# Designing a minibinder against YhcF

The surface this binder covers lies in the N-terminal half of YhcF, a GntR-family DNA-binding transcriptional regulator from Bacillaceae. It is formed by two helices and the loops leading into them. The binder has three helices and 65 residues.

Target sequence: MGLTFDNNRPIYLQLMEYLYGQICRTDLKPGEKLPSVRELAVKVGVNPNTVSRTYMEMERKDIVVSKRGQGTFVTEDITVIQELRKKIADDKIGDFILMMNQIGLKNEEILQLMEQKMASRKEEEE

Starting binder: MSDEDRAFQRGMAYFRPFFEKQDNPKLERLADEAMARAQEGGSDAEELFNFASLIFAFLQWRDQQ

Predicted complex (target, then binder):
Amino acid sequence: MGLTFDNNRPIYLQLMEYLYGQICRTDLKPGEKLPSVRELAVKVGVNPNTVSRTYMEMERKDIVVSKRGQGTFVTEDITVIQELRKKIADDKIGDFILMMNQIGLKNEEILQLMEQKMASRKEEEE
Amino acid sequence: MSDEDRAFQRGMAYFRPFFEKQDNPKLERLADEAMARAQEGGSDAEELFNFASLIFAFLQWRDQQ
């Protein structure tokens, strides 16, 4: 079971999102070495140049560091990772609120539904 | 949808008729050349990276057919 890509969006951006998830969950730890470009390309089923573009863009955002002759590593700066996690959450919540507003929910109604939904999840855990 | 996603979709609509006329080895050479030129730098590097991205996405789609 591999990663499935949406053909309406650039593949390198989707691969970035996938790796960001692993980094934010700490499946890839700070300072951990990422697979080589070729290793990841084989694992995910994409052209090596797509992986190369992905790593390049992640380095531009300081999420990873390329060390000549050694490979690409997750940043050791935890604050960068925390900021990445917050930015992703803020963007997703913003998109969610916009979608709810588009179907006519006011912000107060969104909060009420979220509270009800979160309470239901807590009951299921008990 | 992001501005990047919209630009990607416009580019794909523009280039798909051309891509459909090319075999995979030709498209791979075009994408590799675009990547190599983009990595040399210059004012067109981003456009070349994006062109290569369109080709790779088209090849992935074609492989799924």

Every structure and binding outcome here is a computed prediction, not a measurement. Mutations are always in the binder, and each trial is compared with the working design, the best so far.

## Trial 1

Glu4→Lys/Gln39→Ala/Phe49→Tyr/Phe56→Ser is predicted to bind worse. Beforehand, Glu4 rests on target Leu13, Gln39 grazes target Met56, Phe49 lies against target Arg53 and Met56, and Phe56 covers target Asn47 and Asn49. The variant has no reliable placement. Shrinking Phe56 may cost packing, but no single mutation can be blamed.

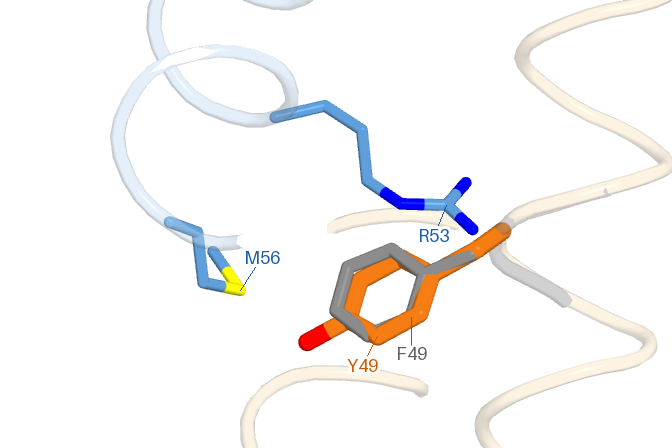
Phe49→Tyr overlaid on the earlier pose near Arg53 and Met56, with the old side chain gray, the new one orange and target residues blue. Dashes in these pictures mark polar contacts in a single prediction; the text counts only contacts that most of the models share.

## Trial 2

With Glu4→Ala/Phe8→Val/Phe49→Leu/Ser53→Phe, predicted affinity is compromised, and the binding mode becomes uncertain. Two interface rings are removed: Phe8 from the target's Asn8–Arg9–Pro10 loop, and Phe49 from target Arg53 and Met56. Smaller aliphatic groups may cover these surfaces poorly, while Phe53 could crowd the spot where serine just reaches target Tyr12 and Arg53.

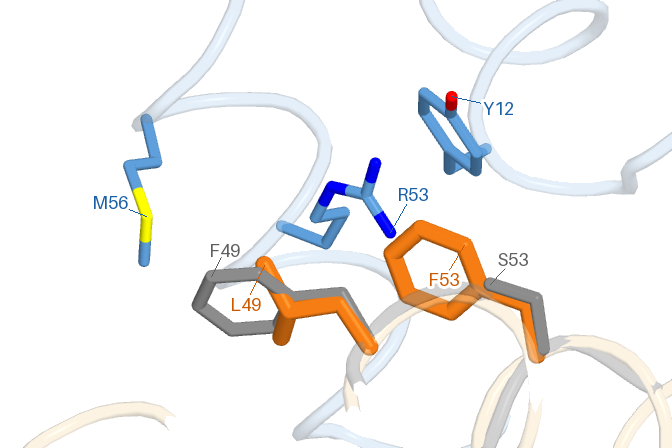
Phe49→Leu/Ser53→Phe overlaid on the earlier pose, with target Tyr12, Arg53 and Met56.

## Trial 3

After Glu4→Thr/Gln64→Thr, the binder is expected to hold on about as tightly as the working design, which stays unchanged. Packing on target Leu13 fades to a light touch at position 4, and position 64 loses its marginal contact with target Asn7. Both positions appear peripheral.

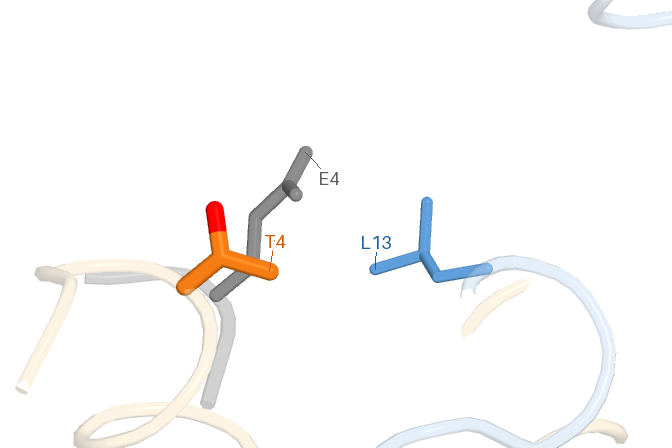
Glu4→Thr beside target Leu13.

## Trial 4

For Phe8→Val/Phe49→Lys, the prediction is weaker binding. No dependable pose emerges. Valine again replaces the ring on target residues 8–10, and lysine puts a positive charge where Phe49 lies against target Arg53. Lost packing and repulsion are both plausible causes.

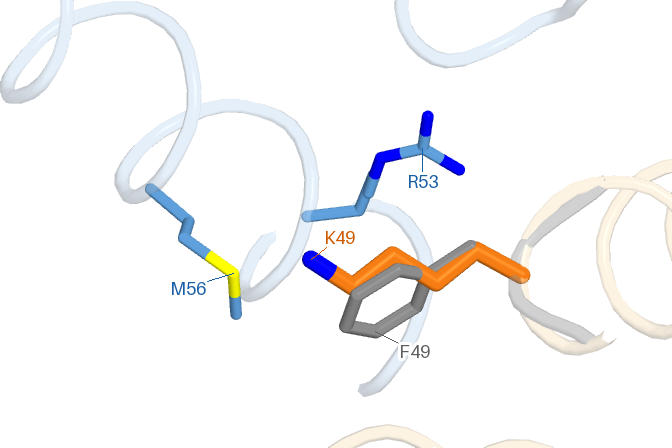
Phe49→Lys overlaid on the earlier pose, with target Arg53 and Met56.

## Trial 5

Modelled affinity falls with Glu46→Lys/Phe56→Leu, and the complex cannot be placed with confidence. Glu46 originally forms a salt bridge with target Arg53, despite lying near target Glu57. Reversing its charge should forfeit that bridge, and leucine may not replace the ring's packing on target Asn47 and Asn49.

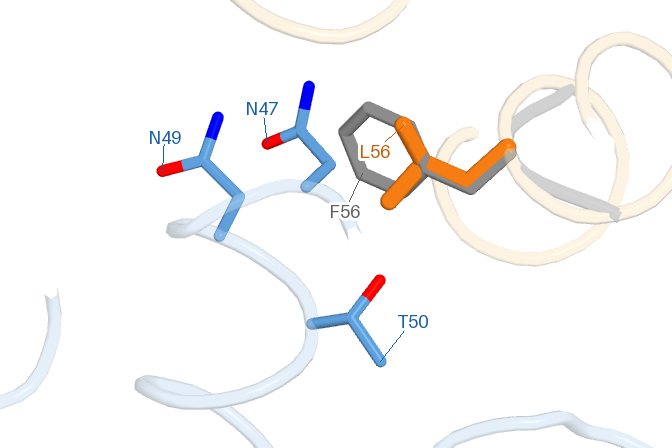
Phe56→Leu overlaid on the earlier pose, with target Asn47, Asn49 and Thr50.

## Trial 6

After Asp5→Glu/Asp32→Glu, the binder is predicted to grip more tightly, and this becomes the working design. Each acid grows by one methylene. Glu5, on helix 1, keeps the packing and salt bridge with target Arg9 but approaches the like-charged target Glu17. Glu32, on helix 2, trades a hydrogen bond to target Asn49 for a glancing contact. These contacts do not explain the gain.

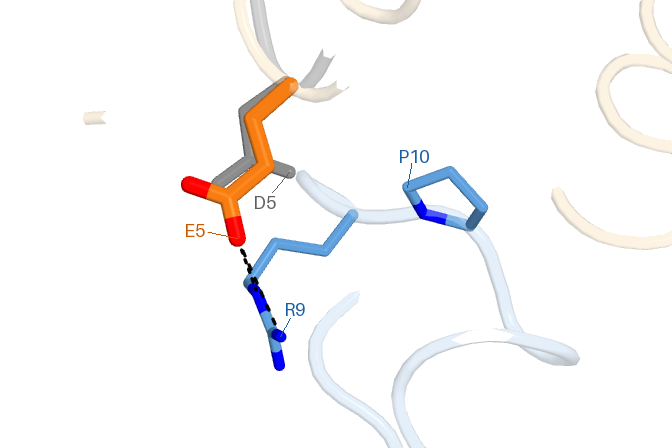
Asp5→Glu beside target Arg9 and Pro10.

## Trial 7

Glu5→His/Met35→Thr/Glu46→Lys/Phe49→Trp comes out worse in the prediction. His5 still touches target Arg9 but loses the salt bridge. Lys46 leaves the interface, giving up the bridges Glu46 makes to target Arg53 and Arg60, and Gln9 loses its hydrogen bond to the backbone of target Asn8. Thr35 adds a hydrogen bond to target Asn49, and Trp49 extends its packing to that residue. The lost charge pairs may outweigh these additions.

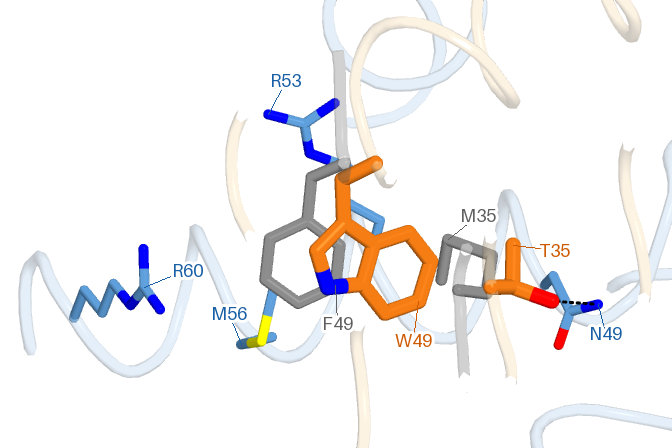
Phe49→Trp/Met35→Thr with target Asn49, Arg53, Met56 and Arg60.

## Trial 8

Predicted affinity is essentially unaltered by Glu4→Met, which is not kept. Methionine packs against target Leu13, where glutamate now only brushes it, and Glu5 no longer sits close to target Glu17. Both changes look favorable, so the flat result suggests that this edge of the interface contributes little.

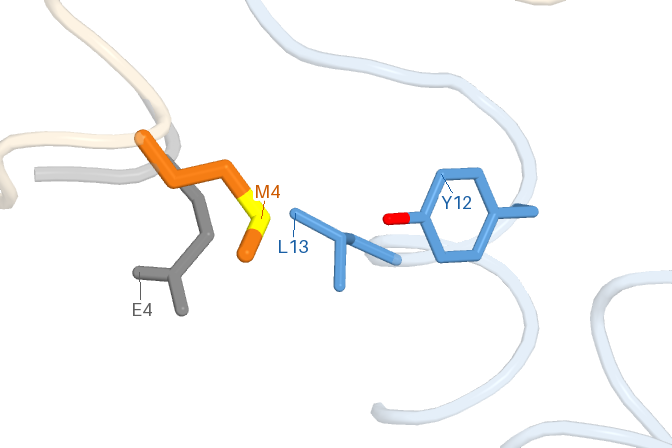
Glu4→Met near target Tyr12 and Leu13.

## Trial 9

After Met35→Phe, the binder is expected to hold on far more tightly, and the mutation is carried forward. Methionine on helix 2 packs on target Asn49 alone, whereas phenylalanine also reaches target Arg53. A flat, rigid ring can lie against amide and guanidinium groups with less loss of flexibility than methionine, which may explain the benefit. Here the credit belongs to one mutation.

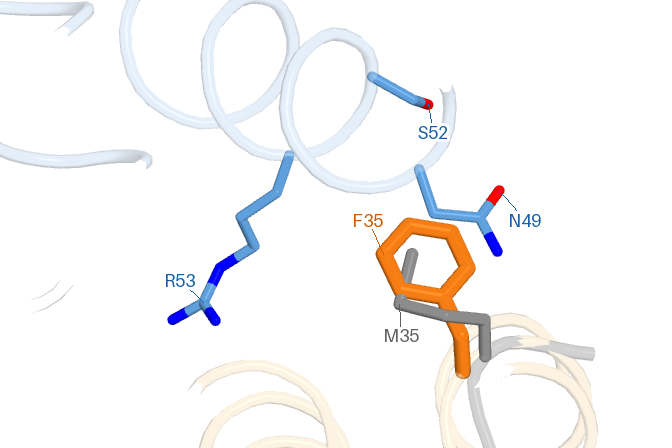
Met35→Phe with target Asn49, Ser52 and Arg53.

## Trial 10

For Phe8→Asn/Glu32→Gly/Ser53→Asp/Phe56→His, the prediction is much weaker binding. The variant finds no convincing pose. The mutations alter the rings on target residues 8–10 and on target Asn47 and Asn49, along with Ser53, which now packs on target Tyr12 and hydrogen-bonds to target Arg53. Glu32 makes only light contacts, but glycine there could destabilize helix 2.

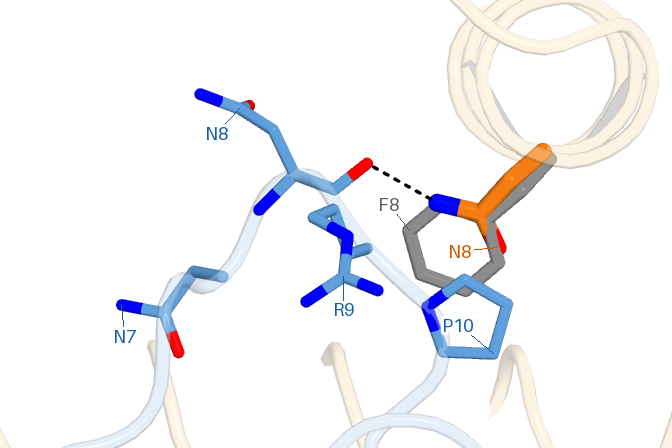
Phe8→Asn beside target Asn7, Asn8, Arg9 and Pro10.

## Trial 11

Computed affinity improves with Phe8→His/Ala31→Met/Phe56→Glu/Ala57→Ser, and all four enter the working design. His8 preserves the ring's packing on target residues 8–10 and adds a hydrogen bond to the backbone of target Asn7. Glu56, on helix 3, packs on target Ile11, Val46 and Asn47 and hydrogen-bonds to target Thr50 and the Asn47 backbone, which phenylalanine's side chain cannot do. Met31 just reaches target Asn47, while Ser57 touches target Ile11 more lightly than alanine does.

The pose also shifts. Glu32 and Gln39 gain hydrogen bonds to target Asn47 and Asn49, respectively, Phe35 moves from target Arg53 toward Asn47, and Gln9 loses its hydrogen bond. Better polar pairing plausibly drives the gain, though no mutation is isolated.

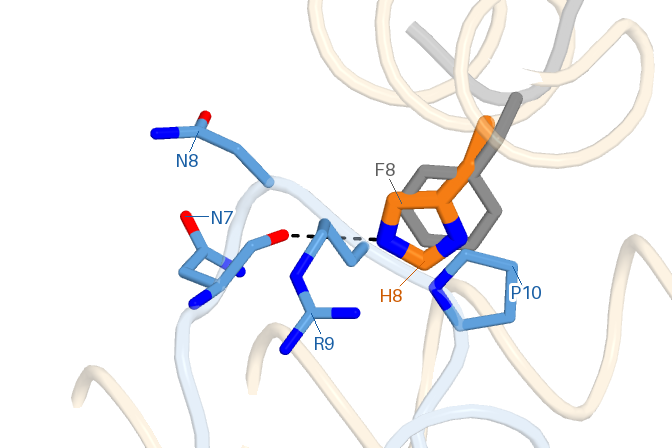
Phe8→His beside target Asn7, Asn8, Arg9 and Pro10.

## Trial 12

After Phe49→Trp/Asn50→Asp, the modelled hold is looser than the working design's. Trp49 gives up target Tyr12 to pack on target Asn49, Arg53 and Met56. Asp50 forms a new salt bridge with target Arg53, and Ser53 hydrogen-bonds to it too, while Glu56 stops packing on target Asn47. Added contacts do not guarantee a better fit.

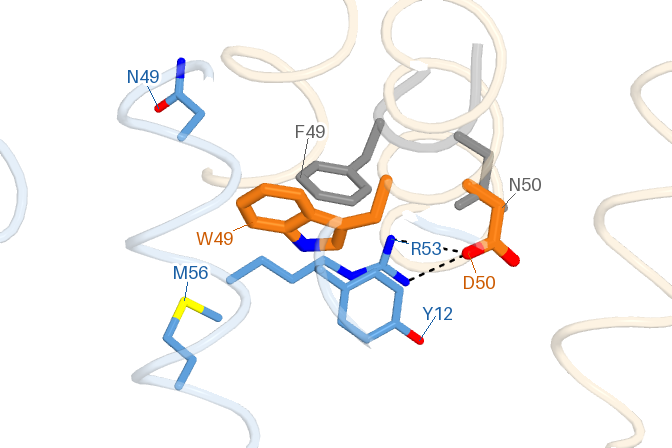
Phe49→Trp/Asn50→Asp with target Tyr12, Asn49, Arg53 and Met56.

## Trial 13

His8→Trp/Phe35→Met/Ser57→Ala/Gln60→Lys is predicted to bind far worse, with no trustworthy pose. It reverses the helpful Met35→Phe, enlarges the ring on the target's N-terminal loop, restores Ala57, and replaces the glutamine that hydrogen-bonds to the backbone of target Gly45. Trial 9 makes the loss of Phe35 a likely contributor.

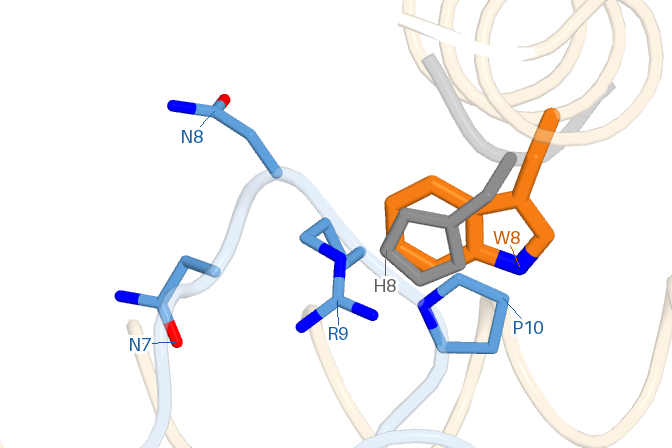
His8→Trp beside target Asn7, Asn8, Arg9 and Pro10.

## Trial 14

Expected affinity drops with Phe49→Trp. As in trial 12, the larger ring leaves target Tyr12 for target Asn49 and Met56, and Glu56 loses its packing on target Asn47. New hydrogen bonds from Asn50 and Ser53 to target Arg53 do not compensate. Tryptophan alone is thus enough to cause a loss, perhaps by displacing helix 3 slightly.

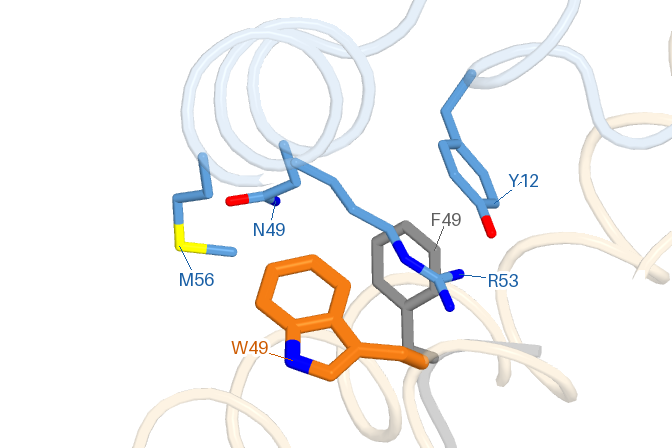
Phe49→Trp with target Tyr12, Asn49, Arg53 and Met56.

## Trial 15

After His8→Trp/Met12→His/Glu32→Gln/Ser57→Tyr, the binder is predicted to hold on far more loosely. Trp8 keeps histidine's contacts, His12 packs on target Asn7, and Tyr57 presses on target Asp6, Asn7 and Ile11. However, Gln32 lacks the hydrogen bond to target Asn47, and Gln9 and Trp61 lose their packing on target Asn8 and Asn7, respectively. Crowding around this loop is possible, but the contacts hardly account for so large a drop.

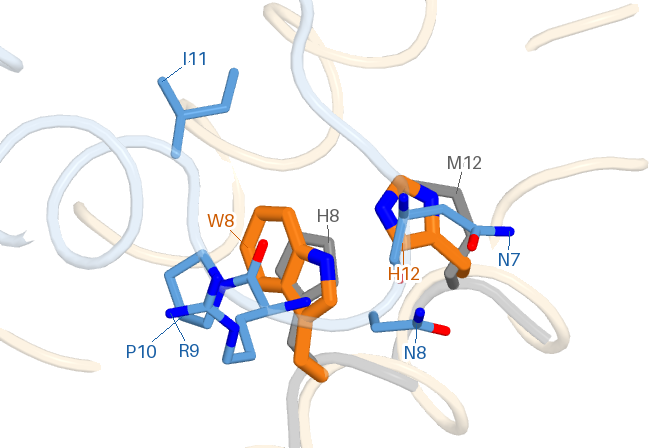
His8→Trp/Met12→His with target Asn7, Asn8, Arg9, Pro10 and Ile11.

## Trial 16

For Glu5→Asp/His8→Gln/Met12→Ile/Glu56→Met, the prediction is a large loss of binding. The pose is unresolved. Methionine cannot reproduce Glu56's hydrogen bonds to target Asn47 and Thr50, and glutamine removes the ring from target residues 8–10. These seem likelier causes than shortening the acid beside target Arg9 or changing Met12, which scarcely reaches target Asn7.

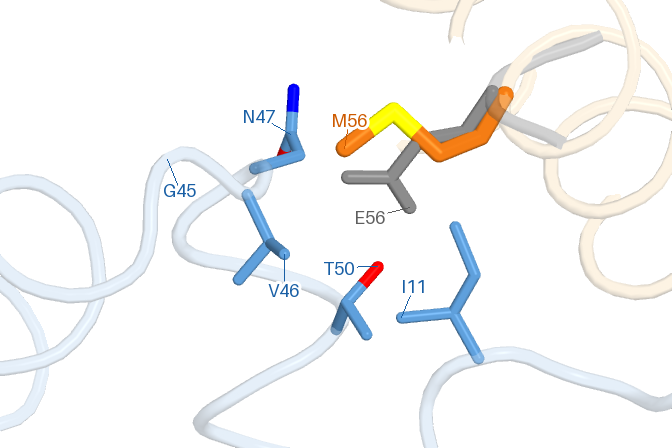
Glu56→Met overlaid on the earlier pose, with target Ile11, Gly45, Val46, Asn47 and Thr50.

## The resulting design

The best design comes from trial 11 and carries Asp5→Glu/Phe8→His/Ala31→Met/Asp32→Glu/Met35→Phe/Phe56→Glu/Ala57→Ser. It is predicted to bind far better than the start, with a confidently modelled interface.

Final binder: MSDEERAHQRGMAYFRPFFEKQDNPKLERLMEEAFARAQEGGSDAEELFNFASLIESFLQWRDQQ

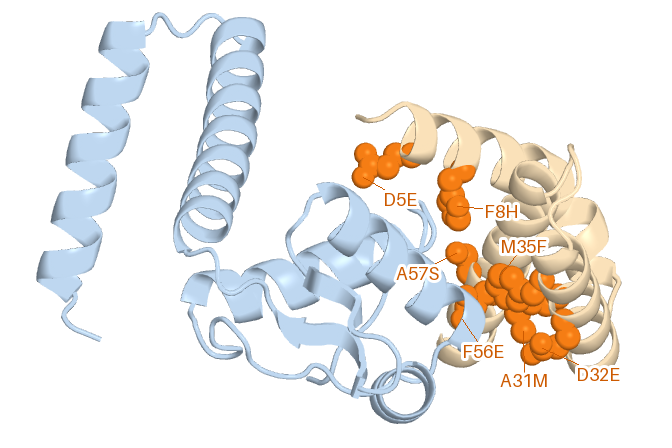
The whole final complex, with the target pale blue, the binder pale orange and side chains that differ from the start as orange spheres.

## What this target wants

Along the target's N-terminal loop, the predictions favor an acid at binder position 5 for Arg9 and a modest ring at 8, with histidine offering both packing and a hydrogen bond. Binder Gln9, Arg16 and Trp61 complete the cover over target Asn7 and Asn8.

Around target Gly45 to Thr50, they favor phenylalanine at 35, the clearest single gain, surrounded by hydrogen-bonding partners: Glu32, Gln39, Glu56 and Gln60. Near target Arg53, they favor Glu46 for a salt bridge and Phe49, which also packs on target Tyr12. Binder positions 4 and 64 appear tolerant.

The clearest thing to avoid is tryptophan at 49. Lysine near target Arg53, tryptophan or a nonaromatic residue at 8, and tyrosine at 57 also look unfavorable, although each is tested only alongside other mutations.